# Substitutions in a minibinder designed against thioredoxin

Target, thioredoxin: MYTELTEDTLQNIVNDNEKVVVQYGATWCGNCRIMKPKFKKLAAENEEIPFLYVDAEKLPESRKLATVDNLPTFAIFKNGELVNQVQSNQAESLINLFNELH

Starting design, a 92-residue minibinder: KKKLELFMDIRVRKEFNEETGKYEIWVYGSVFDDNGNQSYFIFSFEVPNEKDIDYEEIEEKVKEKAIKRFAKQNDIDESKIYSVDVTLTIDQ

Backbone model:
Amino acid sequence: MYTELTEDTLQNIVNDNEKVVVQYGATWCGNCRIMKPKFKKLAAENEEIPFLYVDAEKLPESRKLATVDNLPTFAIFKNGELVNQVQSNQAESLINLFNELH
Amino acid sequence: KKKLELFMDIRVRKEFNEETGKYEIWVYGSVFDDNGNQSYFIFSFEVPNEKDIDYEEIEEKVKEKAIKRFAKQNDIDESKIYSVDVTLTIDQ
Repeated sequence: MYTELTEDTLQNIVNDNEKVVVQYGATWCGNCRIMKPKFKKLAAENEEIPFLYVDAEKLPESRKLATVDNLPTFAIFKNGELVNQVQSNQAESLINLFNELH
Repeated sequence: KKKLELFMDIRVRKEFNEETGKYEIWVYGSVFDDNGNQSYFIFSFEVPNEKDIDYEEIEEKVKEKAIKRFAKQNDIDESKIYSVDVTLTIDQ
């Protein structure tokens, strides 16, 4: 299920869910806008897993759960812990990252 | 032989880290050219004292790192970069 996070509460969400997928982005990031539809499509194919869009500038505590030094950055969490992340403009990279949650 | 003009937007935000008792300088931005190439960055620096923040030095360090990332990410030779137009905004 796709959601845009509005409060700096990602830590609570990753603790409360077995699996969480995140796209880190920002309003000034053009490639983040291009990748968002691809992220939403993957979310629609996996409705049981929270897919969260996190603004890395506005939500600093949520940003710090991963290493976000470039955008867009995608991250996967399992049982409250960061499993892996990737910075990419390619849908294939997002899909390969997501498949690591199996 | 084509010379590139780059445009860089840098936003600087000062954040206090209560766990370390230190200020962090967070820098958010992008680099782009007229050909549709873009790269993005979020950099951080620790500063022991708010009065020791040198924003001109931060701009120069960020510019150097961001240009290198832009060139590498877009497979561009840095020697072809003719100019970099920097817009810097300090948020508080």

The site on the target included the loop and helix from Trp28 to Asn31, a charged patch of Glu57, Arg63 and Lys64, and the loop from Val68 to Leu71. The binder faced it mainly with its beta strands.

All structures and outcomes here were computed, so they are plausible predictions that no experiment has checked. Each trial was compared with the parent sequence, the best design up to that point.

## Trial 1: Q73H

Gln73, in the binder's helix, only grazed target Asn70. Histidine brought a large predicted loss. The variant had no reliable bound position, and so faint an original contact does not explain why.

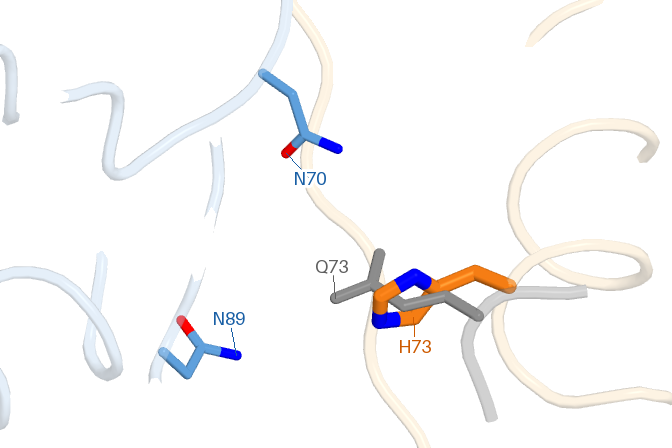
Q73H near target Asn70 and Asn89, with the old side chain gray, the new one orange and target residues blue. Here and below, any dashes link polar atoms that lie close in one sampled model; a bond that most other predictions lack is treated as absent in the text.

## Trial 2: E15K

On the binder's first strand, Glu15 formed a salt bridge with target Arg63. Reversing its charge gave a predicted loss. Lys15 found no lasting partner, and despite new contacts elsewhere, binder Arg11 lost its bridge to target Glu57. A positive side chain probably suited this basic patch poorly.

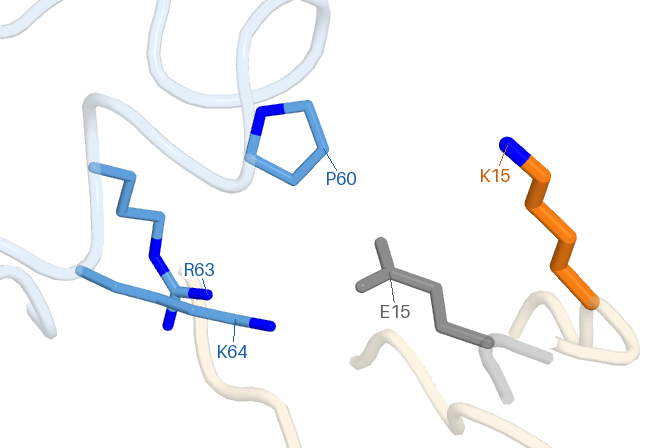
E15K with target Pro60, Arg63 and Lys64.

## Trial 3: R11F

Arg11, also on the first strand, lay against target Trp28 and paired with target Glu57. With phenylalanine, the predicted loss was large. No dependable complex emerged, perhaps because a ring could not replace the charge pair.

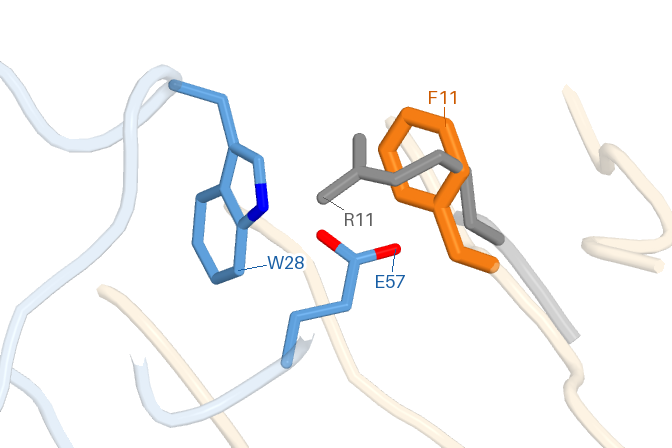
R11F overlaid on the parent's pose, with target Trp28 and Glu57.

## Trial 4: E15M

This substitution put an uncharged side chain in place of binder Glu15, the partner of target Arg63. A large predicted loss followed, and the binder's placement became uncertain. Since both lysine and methionine fared badly, the missing negative charge was the likely common cause.

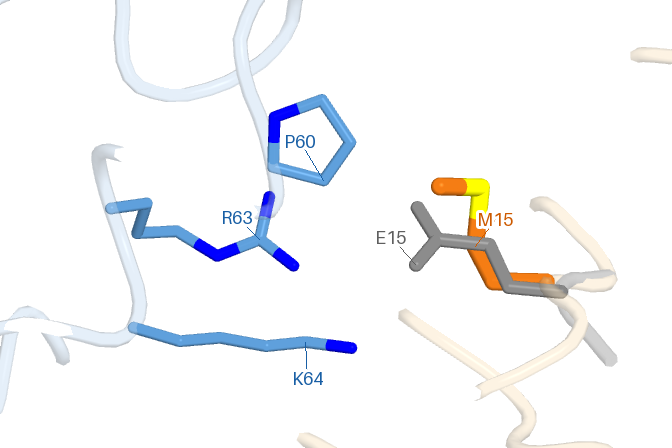
E15M overlaid on the parent's pose, with target Pro60, Arg63 and Lys64.

## Trial 5: E24D

Glu24, on the binder's second strand, made a salt bridge with target Lys64. Aspartate produced a large predicted loss. It left no trustworthy binding arrangement despite keeping the charge, suggesting that glutamate's extra reach mattered.

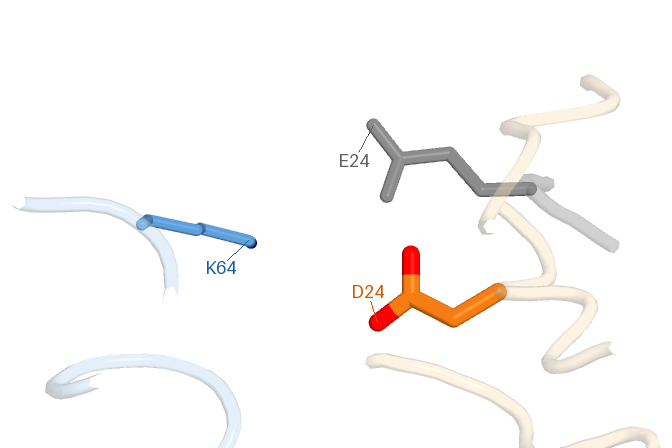
E24D beside target Lys64.

## Trial 6: W26D

Further along that strand, binder Trp26 rested against target Arg63 and Lys64. The change to aspartate was a predicted loss. Asp26 bridged to Arg63, but binder Glu15 and Tyr28 lost their contacts with that arginine. The new charge pair apparently displaced existing interactions while giving up a broad packing surface.

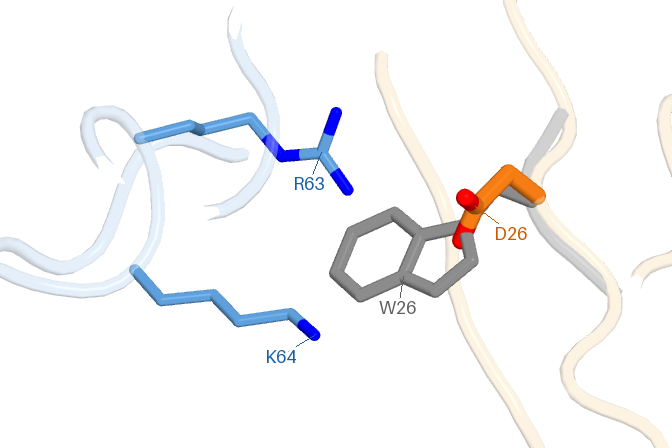
W26D with target Arg63 and Lys64.

## Trial 7: R11H

Histidine replaced binder Arg11, which touched target Trp28 and Glu57. The result was a large predicted loss. The binder could not be placed with confidence; histidine, shorter and mostly neutral, was probably a poor partner for the glutamate.

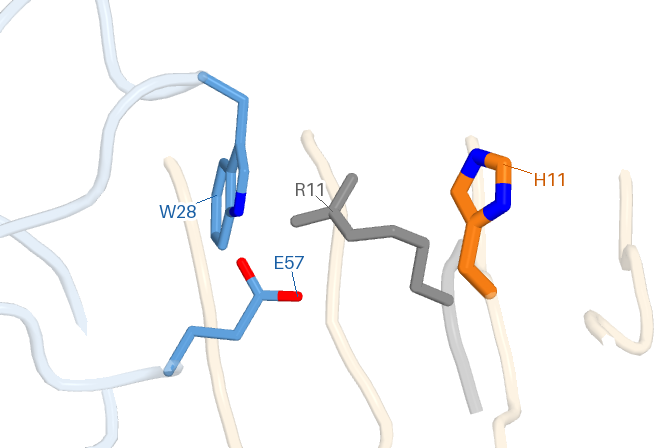
R11H near target Trp28 and Glu57.

## Trial 8: F41R

Phe41, on the binder's third strand, brushed target Trp28 and Asp69. Arginine led to a large predicted loss. No clear docking position remained. Those light contacts offer little explanation, though the phenylalanine may have supported the binder's own fold.

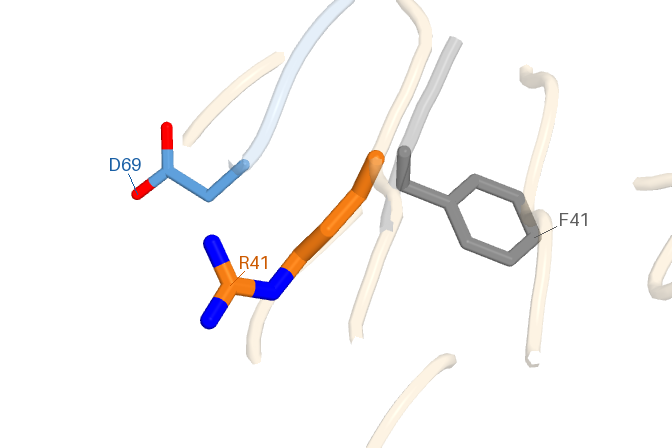
F41R beside target Asp69.

## Trial 9: G29I

Gly29, on the binder's second strand, made only marginal contact with target Trp28. Isoleucine gave a predicted gain, and G29I entered the parent sequence.

Ile29 itself still hardly touched Trp28. Elsewhere, binder Gln38 gained a backbone hydrogen bond to target Asn31, while binder Tyr40 gained packing on target Gly30 and a backbone hydrogen bond with target Leu71. Some contacts of binder Tyr28 and Tyr40 disappeared. Isoleucine favors strands far more than glycine does, so it may have acted by steadying the sheet.

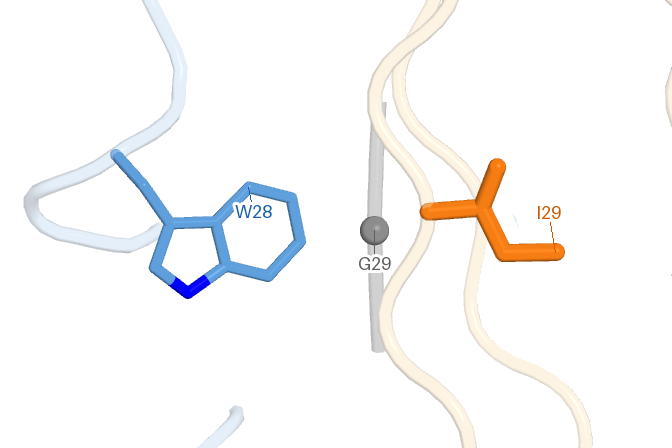
G29I near target Trp28.

## Trial 10: R11W

In the new parent, binder Arg11 still paired with target Glu57. Tryptophan caused a large predicted loss. It scarcely reached Glu57, and binder Gln38 let go of target Asn31. Every ring tried here had fared poorly, which pointed to a need for a long, positively charged side chain.

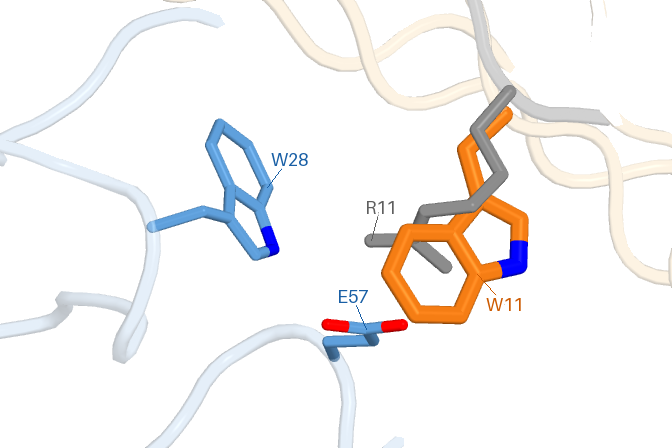
R11W with target Trp28 and Glu57.

## Trial 11: I42V

Ile42, on the binder's third strand, packed against target Asp69 and Leu71 and shared a backbone hydrogen bond with Asp69. Trimming it to valine meant a large predicted loss. Val42 kept all these contacts, so they do not account for the result; the smaller side chain may have filled the space less snugly.

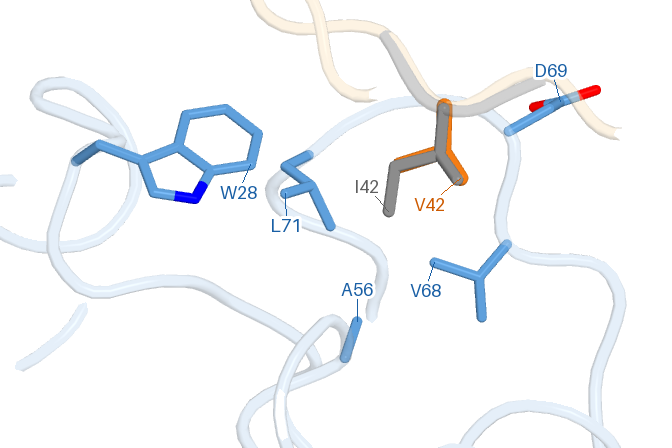
I42V with target Trp28, Ala56, Val68, Asp69 and Leu71.

## Trial 12: Y40W

On the same strand, binder Tyr40 lay along target Trp28 through Asn31 and hydrogen-bonded to the backbones of target Gly30 and Leu71. The predicted loss with tryptophan was large. Trp40 kept the packing and the Leu71 bond but exchanged the Gly30 bond for one to Trp28's backbone. Binder Gln38 and Gln73 lost their holds on target Asn31 and Gln87, respectively, so the bulkier ring may have shifted its neighbors.

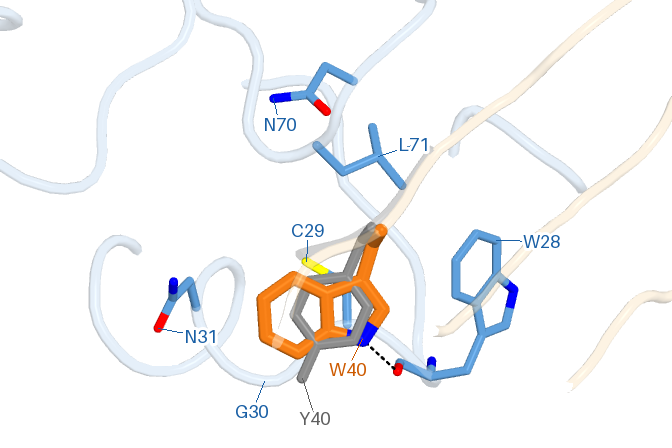
Y40W with target Trp28 through Asn31, Asn70 and Leu71.

## Trial 13: Y28F

Tyr28, on the binder's second strand, packed against target Trp28 and Glu57 and hydrogen-bonded to target Arg63. Removing its hydroxyl yielded a predicted gain, and Y28F was carried forward alongside G29I.

Phe28 kept the packing without the hydrogen bond. Binder Arg13 regained a bond to the backbone of target Glu57, and binder Trp26 and Ile42 settled against target Lys64 and Val68, respectively, although binder Gln73 released target Gln87. The plain ring perhaps allowed a closer fit.

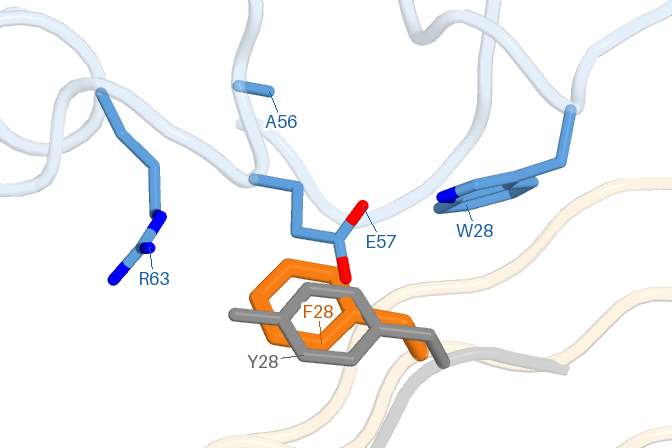
Y28F with target Trp28, Ala56, Glu57 and Arg63.

## Trial 14: S30T

Ser30, also on the second strand, just skimmed target Trp28. Threonine came out as a predicted loss. Its own contact remained faint, while binder Gln38 and Tyr40 lost packing on target Asn31 and Gly30, respectively. The added methyl group may have nudged the adjacent strand.

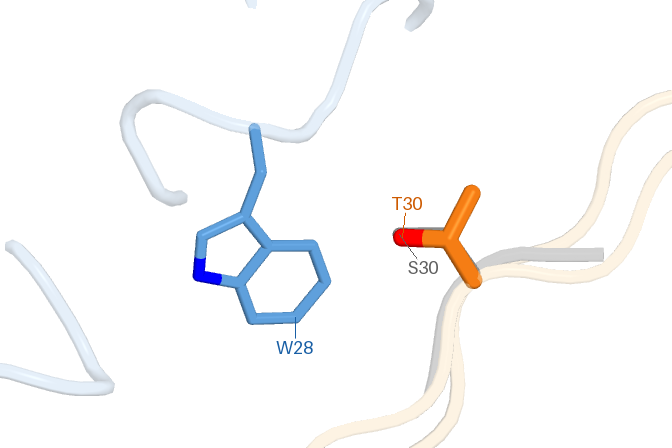
S30T near target Trp28.

## Trial 15: E24K

Binder Glu24 still bridged to target Lys64. Swapping in lysine resulted in a large predicted loss. Lys24 had no stable target contact, binder Glu15 switched from target Arg63 to Lys64, and binder Phe28 came off target Trp28. Taken with E24D, this suggested that both charge and length mattered.

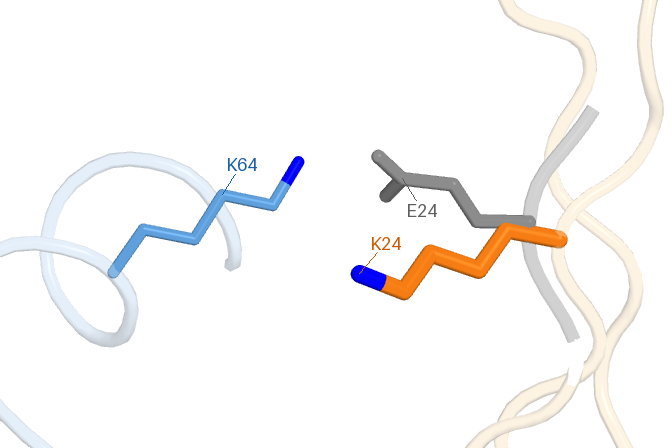
E24K beside target Lys64.

## Trial 16: S39D

Ser39, on the binder's third strand, had no consistent contact with the target. Aspartate left the prediction essentially unchanged, and the parent sequence was kept. Asp39 touched target Asn31 only lightly, probably too little to matter.

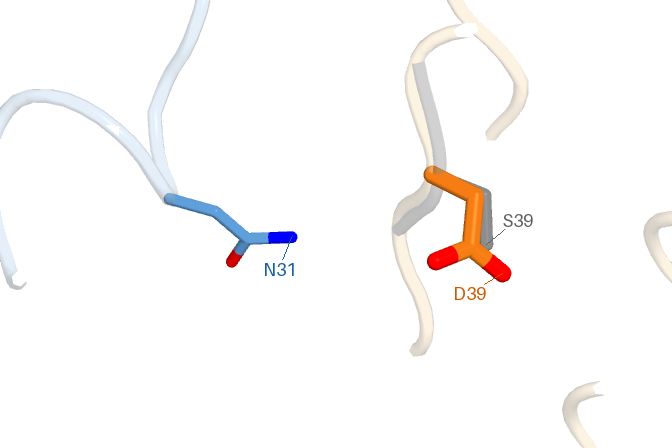
S39D near target Asn31.

## The final design

The best design was Y28F+G29I, a large predicted gain over the start, with a confidently modelled interface.

Final sequence: KKKLELFMDIRVRKEFNEETGKYEIWVFISVFDDNGNQSYFIFSFEVPNEKDIDYEEIEEKVKEKAIKRFAKQNDIDESKIYSVDVTLTIDQ

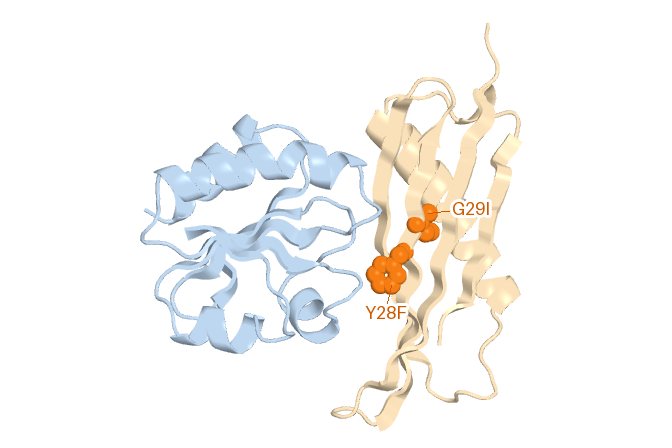
The final complex, with the target pale blue, the binder pale orange and the substituted side chains as orange spheres.

## What this target wants from a binder

The predictions favor complementary charges with enough reach: binder Arg11 for target Glu57, and binder Glu15 and Glu24 for target Arg63 and Lys64. Between these pairs, they favor aromatic packing, with binder Trp26 against Arg63 and Lys64, and binder Phe28 against target Trp28 and Glu57.

On the third strand, the preferred residues were Tyr40, spanning target Trp28 through Asn31, and Ile42, against target Val68, Asp69 and Leu71. Both also made backbone hydrogen bonds to the target. Isoleucine was favored over glycine at binder position 29, possibly as support for the sheet.

The predictions argue against removing or reversing the paired charges, shortening binder Glu24 or Ile42, enlarging binder Tyr40 or Ser30, and trading binder Trp26 for an acid. Even light contacts called for caution, since Q73H and F41R both brought large predicted losses.